Q: The target is the flagellar basal body rod protein FlgB from Acidobacteriota: MAFIDADNITNLLQTFLDVQSRRAQIISSNIANADTPGYVAKELDFEDFLRDAASKVNLPQSTLADSGDSVAALRTVDQTPTKIGLDGNTVDAGREMAELAQTSINFNLGAKMLQSRLRLLRAAIHEGR

The starting minibinder is: SNSEEENREMIIQLRILIEFAEKMREAARKSGKYSEEEVKYVEDYVDSAKAELRALIEELKNA

Modelled complex:
């Protein structure tokens, strides 16, 4: 008799934040390599990432804390190029900086929602109906 | 009277999360890498989360 499964929203928010954080890392790496000859800009492999995130929602509570920490391994694929430089570099620095700004906005919104979710959960526990 | 504006901002944020949940649902269906059981689990999880998020939106509209 599962009365409350408030963890679904929290897990969704954590997945959302993980996606934004990983995107920021990939975008930062692309920007750092904007002048690297032959560098192909990368993007997050969202479909594979979602499978791993969905599995975490269903996994039994595990004592393998390092398994959770191993999420730092980035799953990436090559971007479809919007431009190709003379040196074979596909990074569009202007585009990457705009994507980083958007990712930062999404991360801040997600973090704010997570904090608000924890307050709502505590309020729901105390609210007698 | 800025509490109504704060509620509007929260509603926008919750709708962004609903859109993200729908993207998860679509990605699981299209990938071909998941079993039918895994796809159904993701769909049920996402549908449950979306319903709860919509209920929170309605509470904020009535506050």
């Amino acid at each position: 008799m599962a009365f409350i499964d408030a963890d679904n929203i929290t897990n969704l928010l954590q997945t959302f934040l993980d996606v934004q954080s990983r995107r920021a890392q990939i975008i930062s790496s692309n920007i750092a390599n904007a002048d690297t000859p032959g560098y192909v800009a990368k993007e997050l492999d969202f479909e594979d990432f979602l499978r791993d995130a969905a599995s975490k929602v269903n996994l039994p509570q595990s004592t393998l804390a390092d398994s959770g920490d191993s999420v730092a391994a980035l799953r990436t694929v090559d971007q479809t190029p919007t431009k190709i430089g003379l040196d074979g570099n596909t990074v569009d620095a202007g585009r990457e900086m705009a994507e980083l700004a958007q990712t930062s906005i999404n991360f801040n919104l997600g973090a704010k929602m997570l904090q608000s979710r924890l307050r709502l959960l505590r309020a729901a526990i105390h609210e007698g109906r | 009277s800025n509490s109504e504006e704060e509620n509007r901002e929260m509603i926008i944020q919750l709708r962004i999360l609903i859109e993200f949940a729908e993207k998860m649902r679509e990605a699981a269906r299209k990938s071909g890498k998941y079993s039918e059981e895994e796809v159904k689990y993701v769909e049920d999880y996402v549908d449950s989360a979306k319903a709860e998020l919509r209920a929170l939106i309605e509470e904020l509209k009535n506050a």

A: Every structure and binding outcome here is predicted rather than measured.

Q: The binder's Ala49, in helix 2, only grazes target Leu12. Say whether A49V raises predicted binding.

A: It does, greatly. Val49 packs against target Asn8, Ile9 and Leu12, so its branched side chain probably fills space that alanine leaves empty. This design becomes the parent.

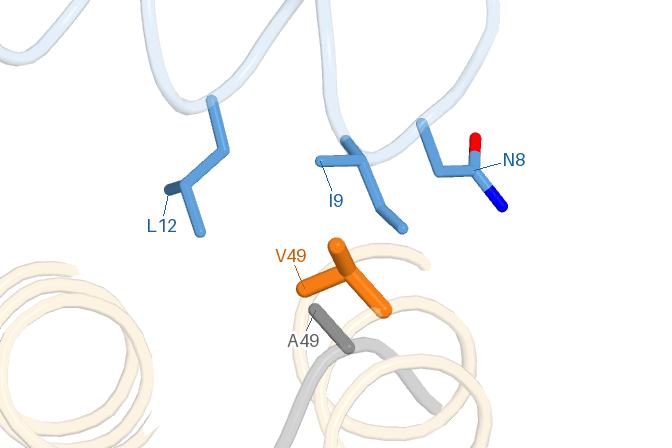
A49V beside target Asn8, Ile9 and Leu12, with the old side chain gray, the new one orange and target residues blue. In every panel, a dashed line is a polar contact in that particular model; a bond that most other predictions lack is treated as absent in the text.

Q: In binder helix 1, Leu17 touches target Leu12, Leu13 and Met113, while Phe20 touches target Leu12, Thr15, Phe16, Val19 and Phe46. Do L17V and F20D together weaken binding?

A: Yes, severely in the prediction, which finds no reliable bound arrangement. Valine has less reach, and aspartate puts a charge against a greasy surface. Either could be responsible, and neither is kept.

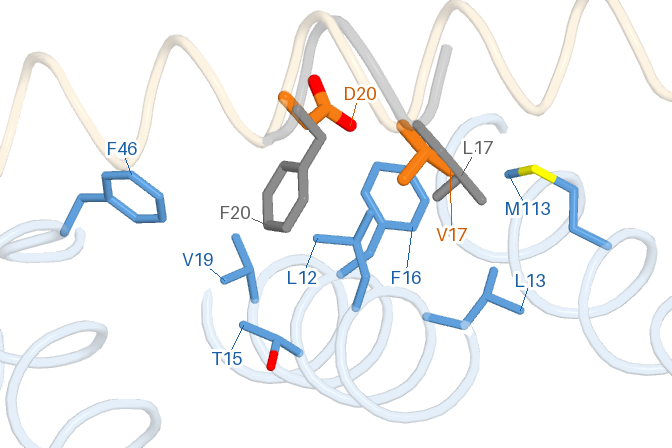
L17V and F20D overlaid on the parent's pose, near target Leu12, Phe16, Phe46 and Met113.

Q: Is L14F with L17E likely to hurt the interaction? Binder Leu14 has no steady contact, while Leu17 rests on target Leu12, Leu13 and Met113.

A: Yes, it likely hurts badly, and the parent stays. No convincing complex emerges. Burying glutamate among hydrophobic residues is the likelier cause, though L14F may contribute.

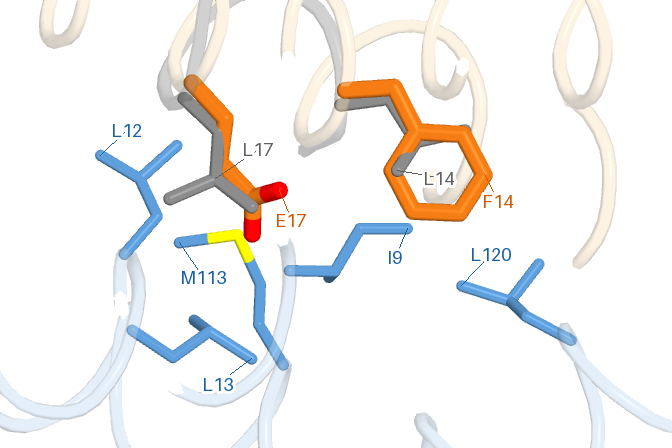
L14F and L17E overlaid on the parent's pose, with target Leu12, Leu13, Met113 and Leu120.

Q: Lys33, in the binder's loop, forms a salt bridge with target Asp45. What is the expected outcome of K33P?

A: Probably much weaker binding, so it is dropped. The binder's placement becomes uncertain. The salt bridge cannot survive, but proline's restriction of the loop backbone may matter more.

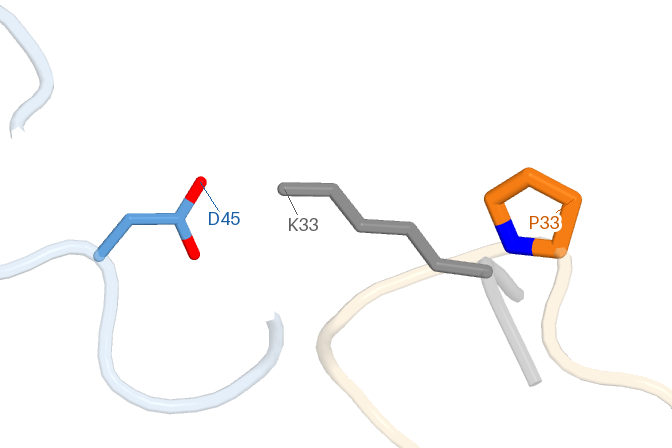
K33P overlaid on the parent's pose, near target Asp45.

Q: Binder Glu9 forms a salt bridge with target Lys112. Binder Tyr45 lies against target Asn8 and Leu12 and hydrogen-bonds to their backbone. Say whether E9Q with Y45G raises binding.

A: It doesn't; predicted binding falls sharply, with no trustworthy docking, and the parent stands. Glutamine lacks the charge, while glycine gives up both ring and hydroxyl and may loosen the helix. Their effects can't be separated.

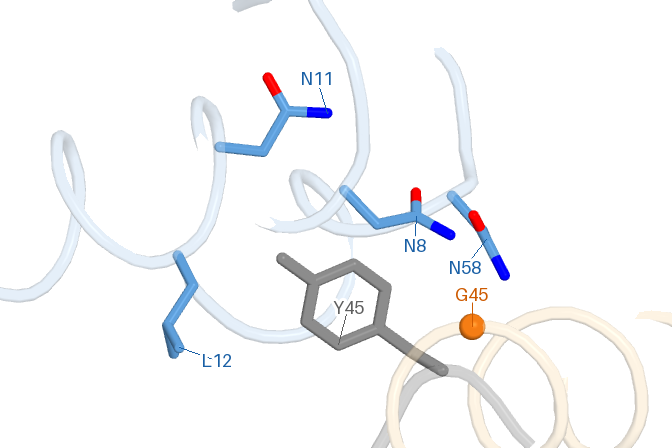
Y45G with target Asn8, Asn11, Leu12 and Asn58.

Q: Binder Phe20 sits on the patch around target Phe16 and Phe46, and binder Glu59 has no lasting contact. Does F20W with E59A weaken binding?

A: Yes, modelled binding is far weaker, with no clear bound position, so both are discarded. Tryptophan may be too bulky for phenylalanine's place, although E59A isn't ruled out.

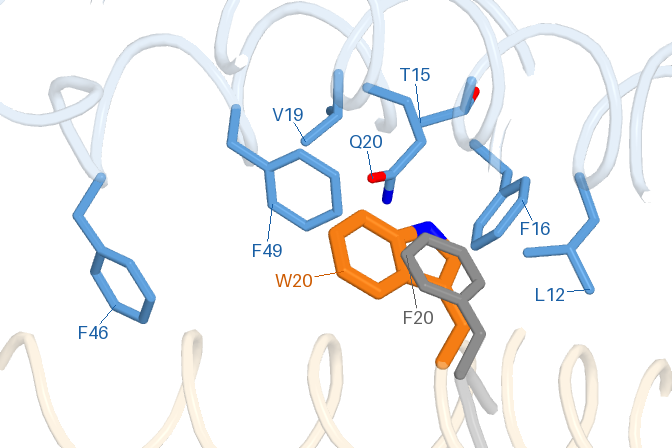
F20W among target Leu12, Thr15, Phe16, Val19 and Phe46.

Q: Binder Leu14 has no stable partner on the target, and binder Ser48 hydrogen-bonds to target Asn8. Is L14S with S48L likely to hurt?

A: No, it should actually help, and this design is the new parent. Leu48 packs against target Asn8, and Ser14 brushes target Met113. Binder Gln13 and Met24 also gain contacts with target Gly110 and Leu12, respectively. A closer overall fit may explain the gain, but neither mutation can be credited alone.

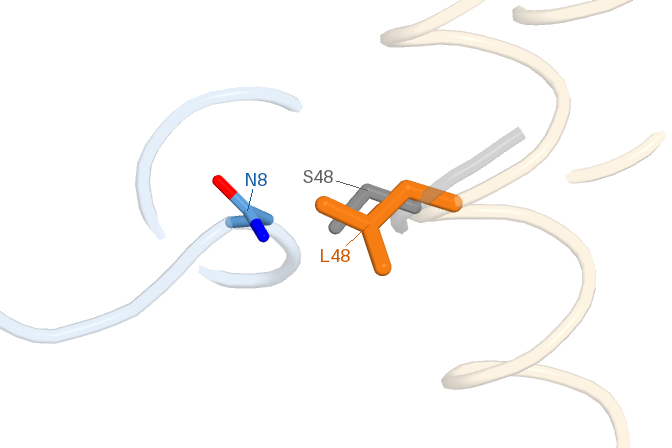
S48L beside target Asn8.

Q: Binder Leu17 now touches target Leu12, Leu13, Phe16 and Met113, and binder Leu53 touches target Ile9. What is expected of L17H with L53R?

A: Probably greatly diminished binding, so the parent is unchanged. No dependable complex is found. Both mutations put polar side chains against hydrophobic partners, which plausibly spoils the packing.

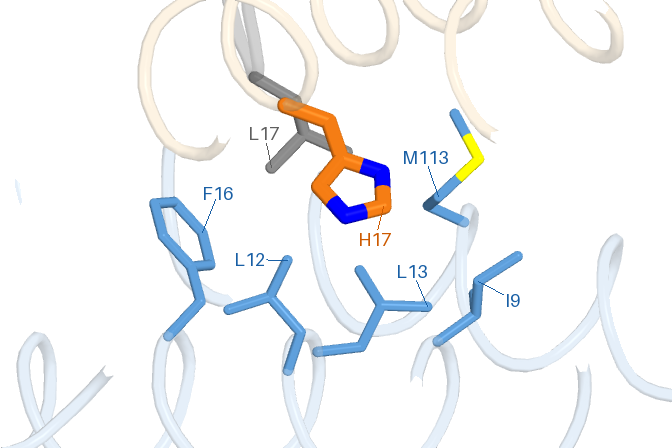
L17H among target Leu12, Leu13, Phe16 and Met113.

Q: Say whether L53F alone, replacing that leucine against target Ile9, raises binding.

A: It doesn't; it lowers predicted binding steeply and is set aside. The binder has no settled placement. Phenylalanine is still hydrophobic, so its larger, rigid shape is the likely problem.

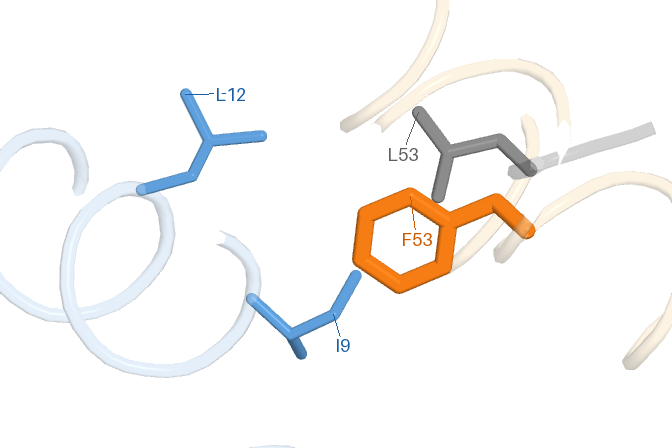
L53F near target Ile9 and Leu12.

Q: Binder Ala27 meets target Phe46 and Glu47, while binder Ala28 makes no consistent contact. Do A27Y and A28W weaken binding?

A: Yes, a large loss is predicted, without a credible bound structure, and neither is retained. Two big rings may crowd the target or disturb the packing between the binder's helices.

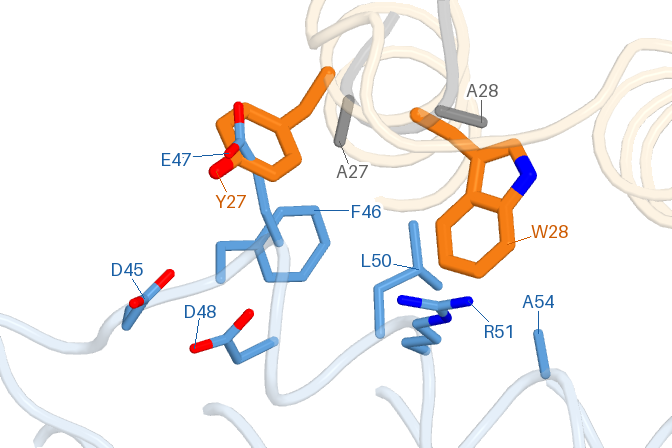
A27Y and A28W overlaid on the parent's pose, near target Phe46, Glu47, Leu50 and Arg51.

Q: Binder Glu38 forms a salt bridge with target Arg51, and binder Tyr41 has no steady contact. Is E38D with Y41R likely to hurt?

A: No, the interaction probably stays about the same, and so does the parent. The shorter Asp38 loses the bridge, while Arg41 reaches target Pro60. Binder Glu6 also loses its bridge to target Arg119, and binder Lys33 its backbone hydrogen bond with target Arg51. These links may be worth little, or the new contact may offset them.

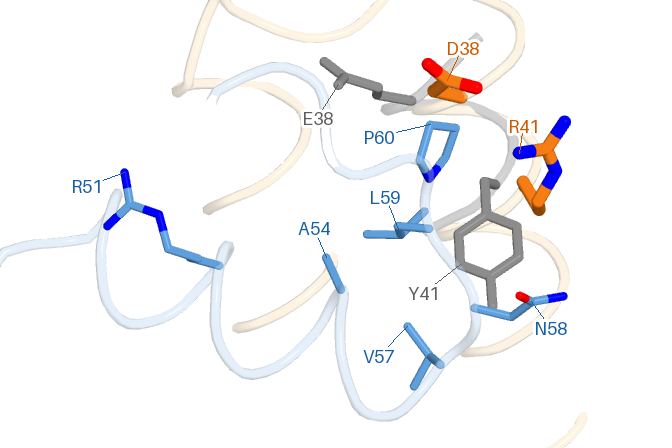
E38D and Y41R with target Arg51, Asn58 and Pro60.

Q: Gln13, in binder helix 1, lies against target Leu109, Gly110 and Met113. What is the expected outcome of Q13F?

A: Probably unchanged binding, so it isn't adopted. The ring keeps those partners and adds target Leu13 and Phe16. Contacts elsewhere shift both ways: binder Ala27 gains target Leu50, for example, while binder Ser31 loses target Glu47. The gains and losses may cancel.

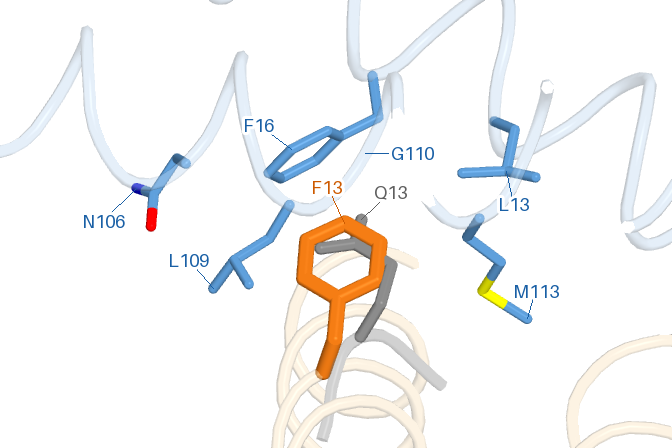
Q13F among target Leu13, Phe16, Leu109, Gly110 and Met113.

Q: Binder Phe20 covers the patch around target Phe16, and binder Leu48 touches target Asn8. Say whether F20V with L48S raises binding.

A: It doesn't; computed binding drops heavily, with no reliable docking, and the parent stays. Valine probably can't span the surface the ring covers, and returning to Ser48 may add to the loss.

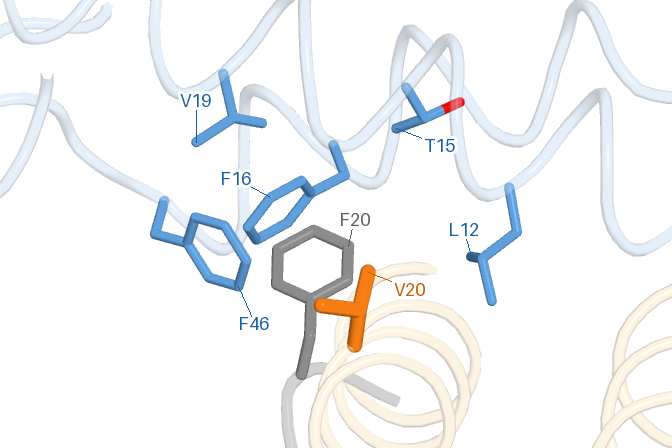
F20V among target Leu12, Thr15, Phe16, Val19 and Phe46.

Q: Binder Gln13 still meets target Leu109, Gly110 and Met113, and binder Tyr41 has no regular partner. Does Q13I with Y41R weaken binding?

A: No, it strengthens predicted binding, and this design becomes the parent. Ile13 keeps those contacts and adds target Phe16, while Arg41 only skims target Asn58. The binder again loses the Glu6 salt bridge and the Lys33 backbone hydrogen bond. Isoleucine may suit this hydrophobic spot better than polar glutamine or bulky phenylalanine, but no design isolates its effect.

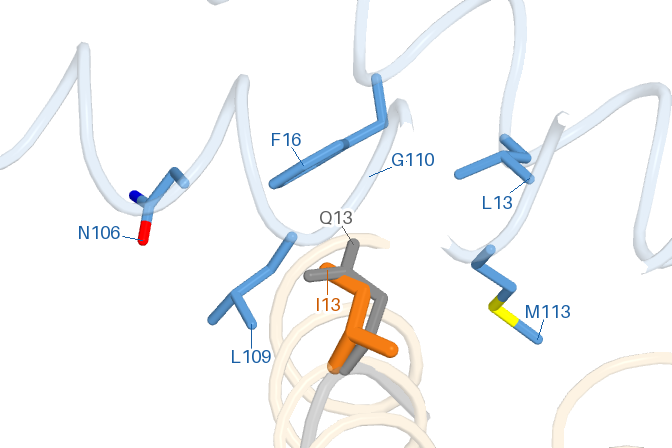
Q13I among target Phe16, Leu109, Gly110 and Met113.

Q: Binder Leu48 rests against target Asn8. Is L48Q likely to hurt the interaction?

A: No, it probably stays level, and the parent keeps leucine. Gln48 makes only slight contact with Asn8, while binder Glu6 regains its bridge to target Arg119. Leucine's packing here seems dispensable.

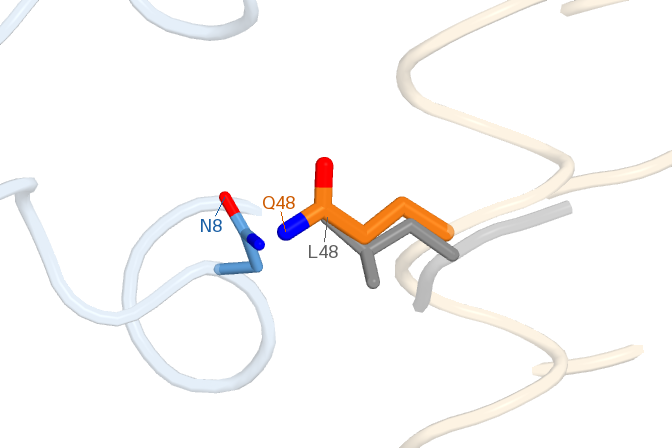
L48Q beside target Asn8.

Q: Binder Lys33 now lies against target Arg51, bringing two positive charges close. What is expected of K33D?

A: Probably little change in binding, so it isn't carried forward. Asp33 forms a salt bridge with Arg51, and binder Tyr34 gains contact with target Ala54. The contacts don't explain the flat result, though water may screen these charges.

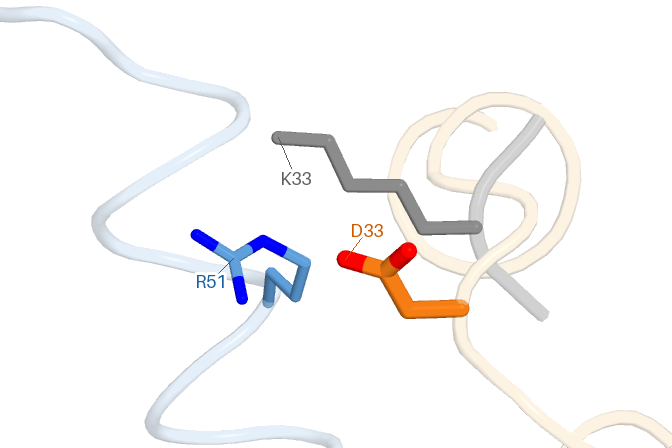
K33D beside target Arg51.

Q: Which design comes out best overall?

A: The one carrying A49V, L14S, S48L, Q13I and Y41R, predicted to bind far better than the start: SNSEEENREMIIISRILIEFAEKMREAARKSGKYSEEEVKRVEDYVDLVKAELRALIEELKNA

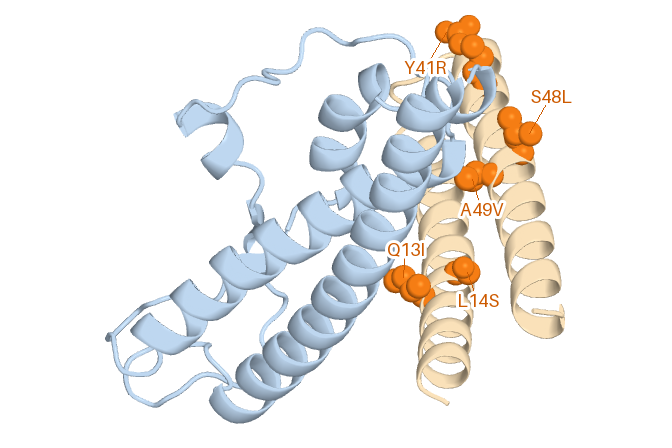
The whole final complex, with the target pale blue, the binder pale orange and side chains that differ from the start as orange spheres.

Q: What does this target want from a binder?

A: The predictions favor hydrophobic side chains of closely matched size. On binder helix 1, Ile13, Leu17 and Phe20 cover the surface around target Leu12, Phe16, Phe46 and Met113. On helix 2, Val49 and Leu53 meet target Ile9, and Tyr45 hydrogen-bonds to the target's backbone. Valine at 49 is the clearest single gain.

They disfavor phenylalanine at binder position 53 and proline at 33. Paired mutations also suggest, less firmly, avoiding polar or charged residues at 17, 20 and 53, a smaller residue at 17, a size change at 20, glycine at 45 and large rings at 27 and 28. Charge pairing around target Arg51 appears to matter much less than a snug hydrophobic fit.